The surface that the nanobody covers on the bacterial toxin HigB-2 is formed by a short stretch of strand, helical segments from two parts of the chain, and nearby loops. It offers a mixture of aliphatic, aromatic and charged side chains, along with backbone groups available for hydrogen bonding.

The target sequence is: MSAGEDKSDAKPLEWVGSSLADLKRLPSAVQRRIGHNLYLVQIDTKPMNAKPLSGFGGASVLEIVEDHGGGTYRAVYTVRFREAVFVLHVFQKKSKKGIKTPKTDVDLIKARLKTASDLYESLYGGEKS

The starting nanobody is: QVQLQESGGGLVQAGGSLRLSCAVSGIIISLYDMYWYRQAPGKQRELVAIIRSGGKTLYADSAKGRFTISRDNTKNTVYLQMDNLKPEDTAVYYCNANKGMDSYWGQGTQVTVSS

This is the structural model for those sequences.
């Protein structure tokens, strides 16, 4: 039995900055797996390989973690907004598991979260979920 | 083979109106979220309006009350009606189709609003 929701109920997926282009530069298997996990997010399901990103105030900014061919790939998204899922950053982390996200990636994620908030306010008038 | 072709741009006096069209082939527009963006010289591309696959319309603050996005699914074409145009609306306007990871862009059409 499917999850009881069809595609017409899925939240739209908004790609902030270069995040879609960045995803498309990754190996095709990684693209497919991240794409599937983002679809789960669109239908209000947390992927098993998603975890909150530390430093972003609780559980509304998360990262999907995909291991492939010796590399680790991250897709950072937010569910802070009721009407849409925003993908904030997609990148490869070459560091071993447990090492903090590099400052440059954290700074980019913070900037894009602000961009997403401003865009959401403009489109929806400040509505949050 | 997906193609999005914008048209209807041009030079218009402030206070005037233009209607942009985006003719689409290779996809069925009612299955996609359709967007209008614009980019003024030296500025970042900014979102103007969205029509969701289900027909819901959304507008950025800069467009609210002046611009109307619509579509004709039988012609597979999206429109942006722009009224009460201002010099600040001068930009290249781009049509964009999105569904999940599928994203397609047109080449853009120039809109120039003189004072």

All structures and changes in binding described here are computed predictions, not laboratory measurements. Residues are numbered sequentially along each chain, without an antibody numbering scheme.

In the starting model, the nanobody's Tyr35 in CDR1 hydrogen-bonds to target Glu14, and Arg52 in CDR2 forms a salt bridge with the same residue. Binder Leu47, Ile50 and Leu58 cover target Leu123 and Tyr124, while framework residues Asp61 and Lys64 hydrogen-bond to target Ser122. CDR3 meets the region around target Trp15 through Gly100 and Met101. Each variant is made from, and compared with, the best design so far, called the template.

The first variant, with tyrosine in place of Asp33 and glutamine in place of Leu58, ranks far lower than the starting design. In the template, Asp33 only grazes target Pro12, whereas Leu58 rests against target Tyr124. The variant cannot be placed reliably on the target, so its contacts are unknown. A polar amide may be a poor substitute for leucine against the ring, or the bulk of the new tyrosine may be responsible.

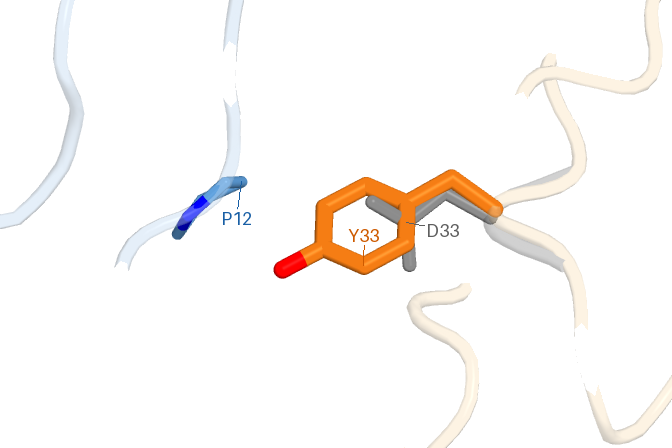
Tyrosine in place of Asp33 is laid onto the template's pose near target Pro12, with the old side chain gray, the new one orange and the target blue. Here and below, any dashes link polar atoms that lie close in one sampled model; the discussion ignores those that don't recur across predictions.

Aspartate in place of Gly100, together with methionine in place of Ser103, is strongly disfavored by the calculation. The backbone of Gly100 hydrogen-bonds to target Trp15, and Ser103 lies at the fringe of target Leu20 and Lys24. No dependable pose emerges for the variant. Glycine permits close approaches and unusual backbone angles, which this hydrogen bond may require.

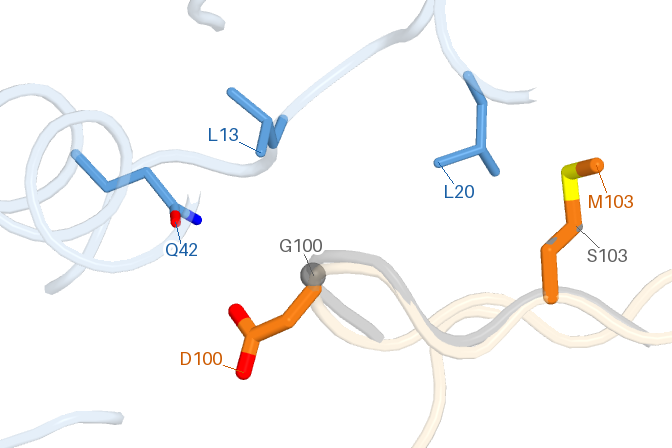
Aspartate in place of Gly100 and methionine in place of Ser103 are laid onto the template's pose near target Leu13, Leu20 and Gln42.

On its own, aspartate in place of Ser103 is predicted to impair binding severely. The aspartate lies more fully against target Leu20 than serine does. Elsewhere, binder Asp61 gains a hydrogen bond to target Ser122, and binder Tyr35 loses its packing against target Glu14. These modest shifts do not readily explain so large a penalty.

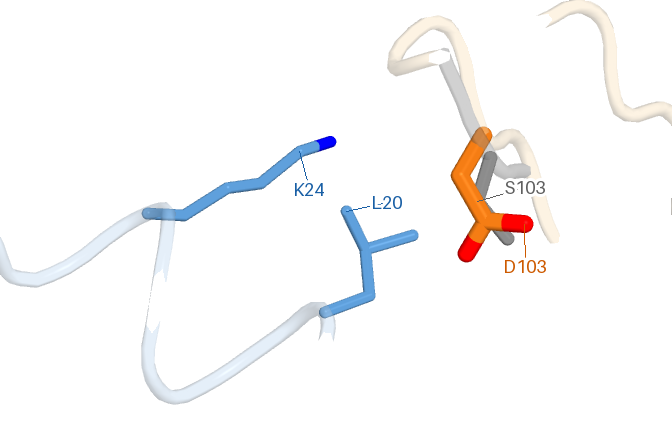
Aspartate in place of Ser103 is shown with target Leu20 and Lys24.

With aspartate in place of Gly100 and asparagine in place of Ser103, the predicted effect is strongly negative. The orientation of the nanobody is uncertain, and with it the backbone bond to target Trp15. Both variants bearing Asp100 fare badly, which suggests a need for glycine, but both also alter position 103, where a single change can be costly.

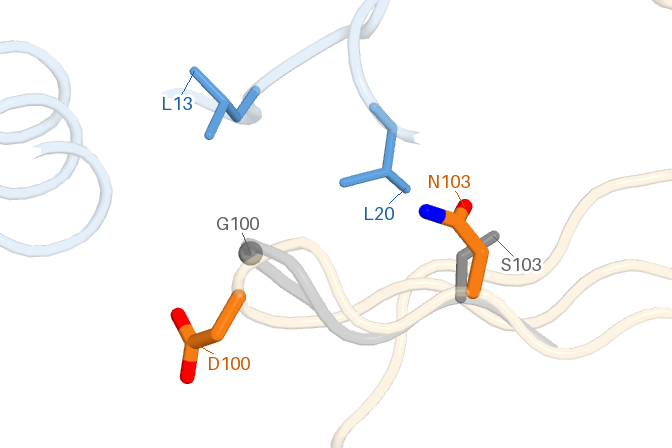
Aspartate in place of Gly100 and asparagine in place of Ser103 are superimposed on the template's pose beside target Leu13 and Leu20.

A variant with leucine in place of Asn98 ranks far lower. This CDR3 asparagine has no persistent contact with the target, and the variant yields no trustworthy pose. An effect on the shape of the loop is possible, but the contacts offer no explanation.

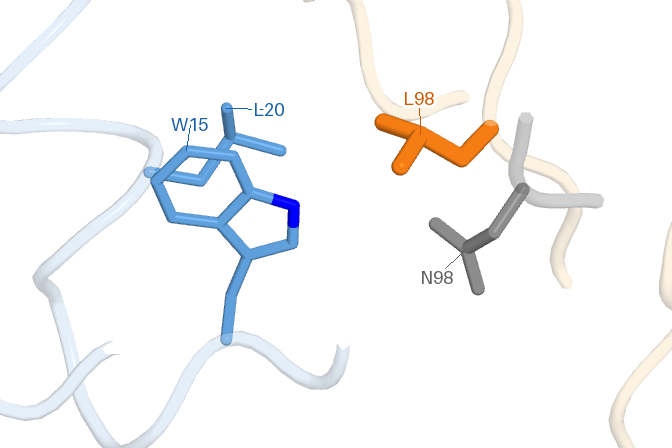
Leucine in place of Asn98 is laid onto the template's pose near target Trp15 and Leu20.

The calculation strongly disfavors serine in place of Met101 combined with glutamate in place of Ser103. Met101 nestles among target Trp15, Leu23 and Gln31, and its backbone hydrogen-bonds to target Lys24. The variant's placement is unreliable. Serine is probably too small and polar to fill this largely nonpolar site, although the glutamate may also contribute.

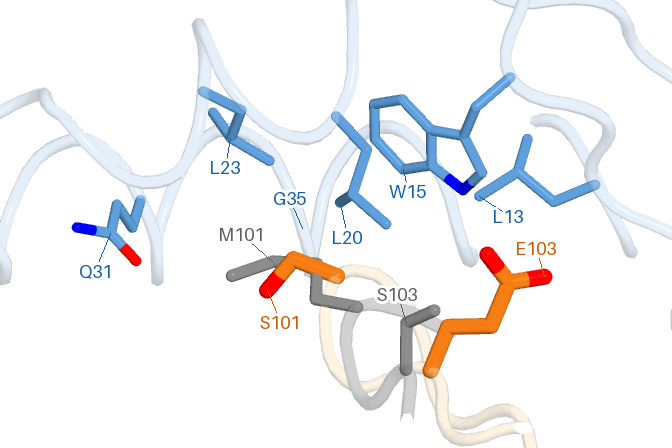
Serine in place of Met101 and glutamate in place of Ser103 appear with target residues including Trp15, Leu20, Leu23 and Gln31.

Isoleucine in place of Arg52 and asparagine in place of Met101 are together predicted to impair binding greatly. Besides pairing with target Glu14, Arg52 lies against target Pro12 and hydrogen-bonds to target Tyr124. Isoleucine can supply neither polar interaction, and asparagine brings a short amide to the methionine's site. Either could explain the result, and the model finds no convincing arrangement for the complex.

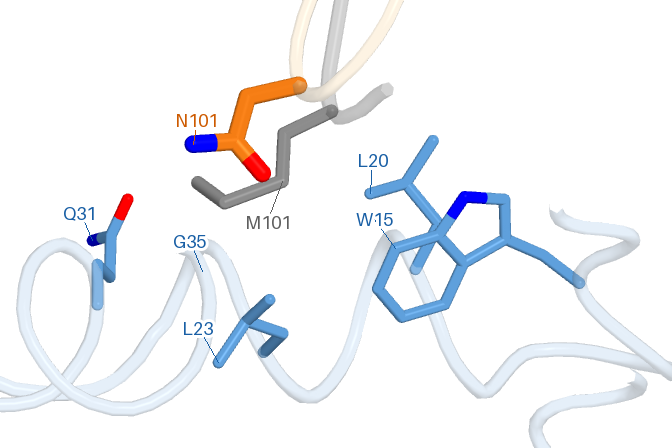
Asparagine in place of Met101 is superimposed on the template's pose among target Trp15, Leu20, Leu23, Gln31 and Gly35.

The variant with arginine in place of Lys56 and isoleucine in place of Met101 ranks higher and becomes the template. Lys56 only brushes target Glu83 and Tyr124, but arginine forms a salt bridge with the first and packs against the second, as suits its long reach and flat, charged end. Ile101 keeps the methionine's contacts with target Trp15, Leu23, Gln31 and Lys24, using a less flexible hydrophobic side chain. The new contacts belong to Arg56, though either replacement could account for the gain.

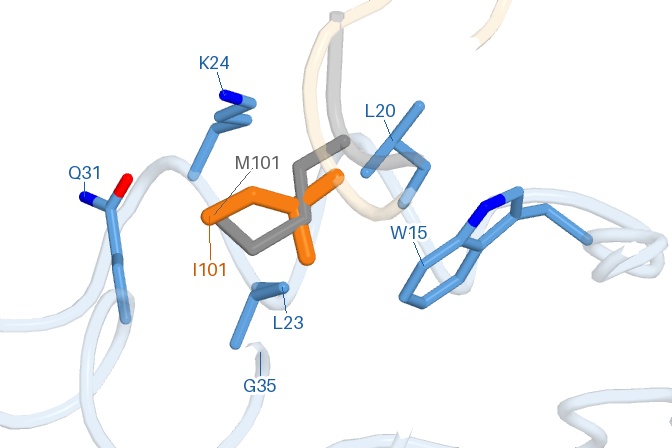
Isoleucine in place of Met101 is shown with target residues including Trp15, Leu23, Lys24 and Gln31.

For tryptophan in place of Tyr32 with aspartate in place of Ser103, the predicted effect is positive, and both are carried forward. Neither aromatic residue at position 32 makes lasting contact with the target. Asp103 settles against target Leu20, which serine scarcely reaches. The same packing accompanies a heavy penalty in the starting design, so the aspartate's value seems to depend on its surroundings, which now include binder Trp32, Arg56 and Ile101.

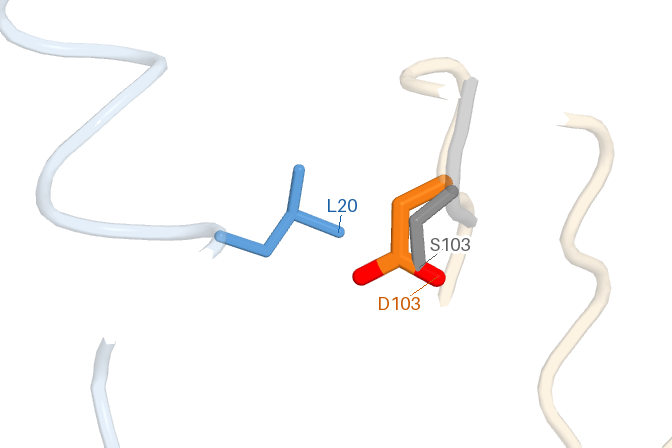
Aspartate in place of Ser103 is shown beside target Leu20.

In this template, leucine in place of Asn98 is predicted to improve binding, and it is retained. Asn98 now skims target Leu13, Trp15 and Leu20, and leucine packs against the tryptophan, a natural partner for an aliphatic side chain. The identical replacement is strongly disfavored in the starting design. The intervening changes may have positioned CDR3 so that leucine can use this surface.

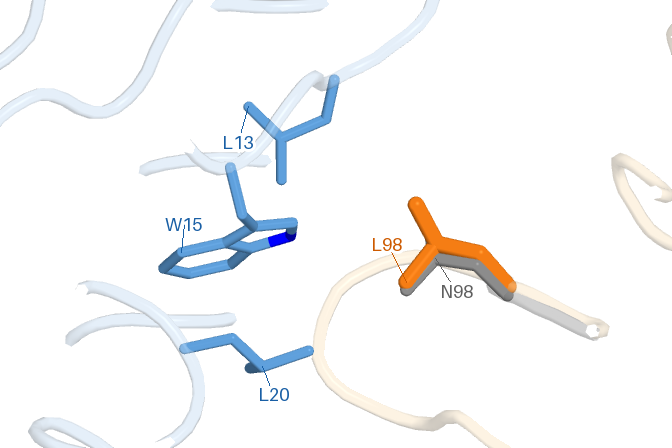
Leucine in place of Asn98 appears with target Leu13, Trp15 and Leu20.

Serine in place of Ile28 leaves the ranking essentially unchanged, and the template keeps isoleucine. Neither residue holds a contact with the target, which probably explains why this CDR1 position tolerates such a change in size and polarity.

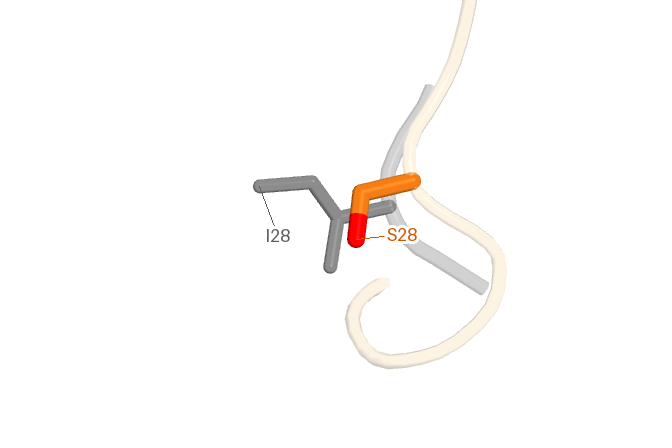
Serine in place of Ile28 is shown with no target residue close enough to draw.

Valine in place of Ile50 with serine in place of Arg52 is heavily disfavored by the calculation. In the template, Ile50 covers target Leu123, while Arg52 links target Pro12, Glu14 and Tyr124. Both side chains are shortened, a charge is lost, and the pose becomes indeterminate. The result again suggests that Arg52 matters, although it is not replaced alone.

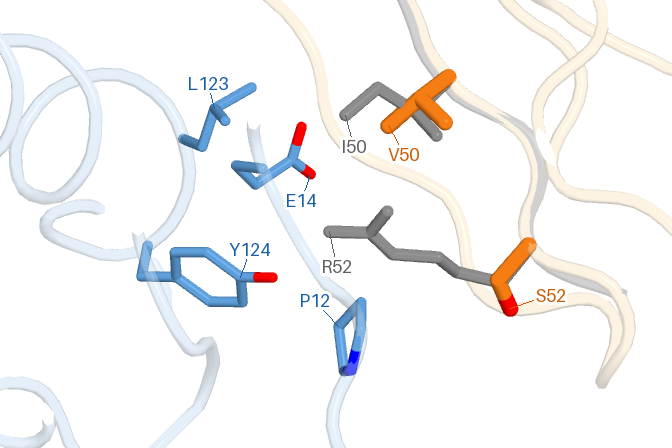
Valine in place of Ile50 and serine in place of Arg52 are laid onto the template's pose near target Pro12, Glu14, Leu123 and Tyr124.

Combining isoleucine in place of Leu58 with serine in place of Asp103 gives a variant that ranks far lower. The original residues rest on target Tyr124 and Leu20, respectively, and the variant has no reliable pose. Isoleucine branches closer to the backbone than leucine and may fit the tyrosine less well, but its effect cannot be separated from the loss of aspartate.

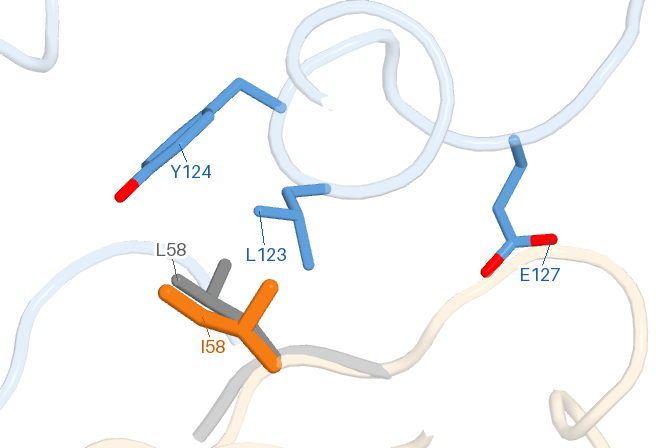
Isoleucine in place of Leu58 is shown with target Leu123, Tyr124 and Glu127.

The predicted effect of isoleucine in place of Leu31 with serine in place of Asp103 is negative. Position 31 has no stable target contact before or after, whereas packing against target Leu20 dwindles to a glancing touch with Ser103. That loss is the likelier cause, though an indirect effect through CDR1 remains possible.

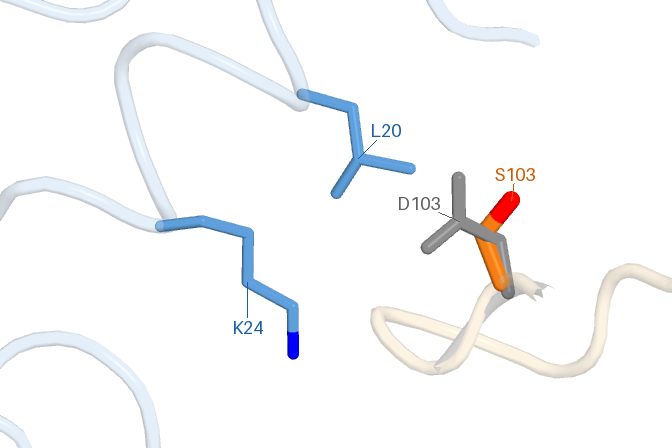
Serine in place of Asp103 appears beside target Leu20 and Lys24.

Arginine in place of Lys99 ranks about level with the template and is not adopted. The positive charge is conserved, and neither side chain engages the target steadily, despite lying between CDR3 residues that do.

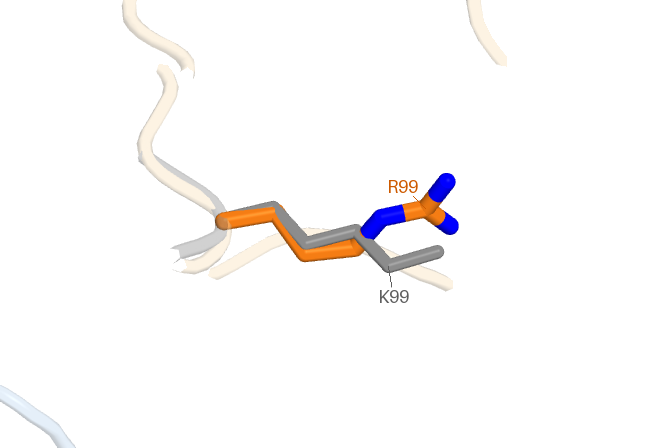
Arginine in place of Lys99 is shown with no target residue near enough to include.

The best design overall carries Trp32, Arg56, Leu98, Ile101 and Asp103. It ranks far higher than the starting nanobody, and its interface is predicted with confidence.

Its sequence is: QVQLQESGGGLVQAGGSLRLSCAVSGIIISLWDMYWYRQAPGKQRELVAIIRSGGRTLYADSAKGRFTISRDNTKNTVYLQMDNLKPEDTAVYYCNALKGIDDYWGQGTQVTVSS

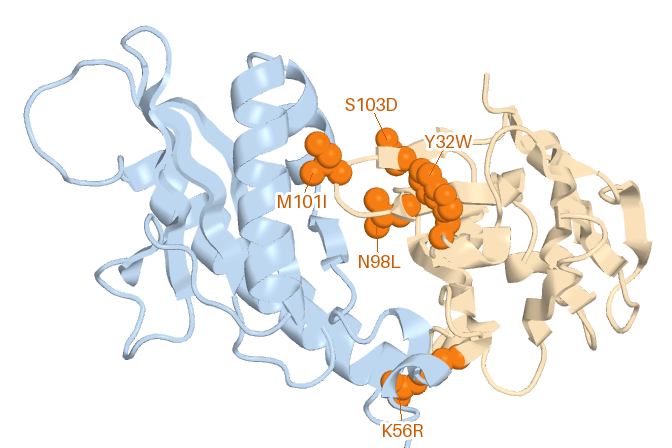
The whole final complex is shown with the target pale blue, the binder pale orange and the side chains that differ from the start as orange spheres.

The predictions favor a binder that meets this target's glutamates with arginines and hydrogen-bond donors. Binder Tyr35 and Arg52 engage target Glu14, and in the final model Arg56 pairs with both Glu83 and Glu127 of the target. Aliphatic side chains at binder positions 47, 50 and 58 cover target Leu123 and Tyr124, while binder Asp61 and Lys64 hold target Ser122. In CDR3, the favored arrangement is glycine at 100 for the backbone bond to target Trp15, with a hydrophobic residue at 101 against target Trp15, Leu23 and Gln31. Binder Leu98 and Asp103 add packing on target Trp15 and Leu20, but they are favored only in the company of other replacements, and each is strongly disfavored alone in the starting design.

The calculations argue against variants that remove binder Arg52 or Gly100, put a small polar residue at 101, or alter Leu58, although all of this evidence comes from paired replacements. Binder positions 28 and 99 make no steady contact and accept the replacements tried with little predicted effect.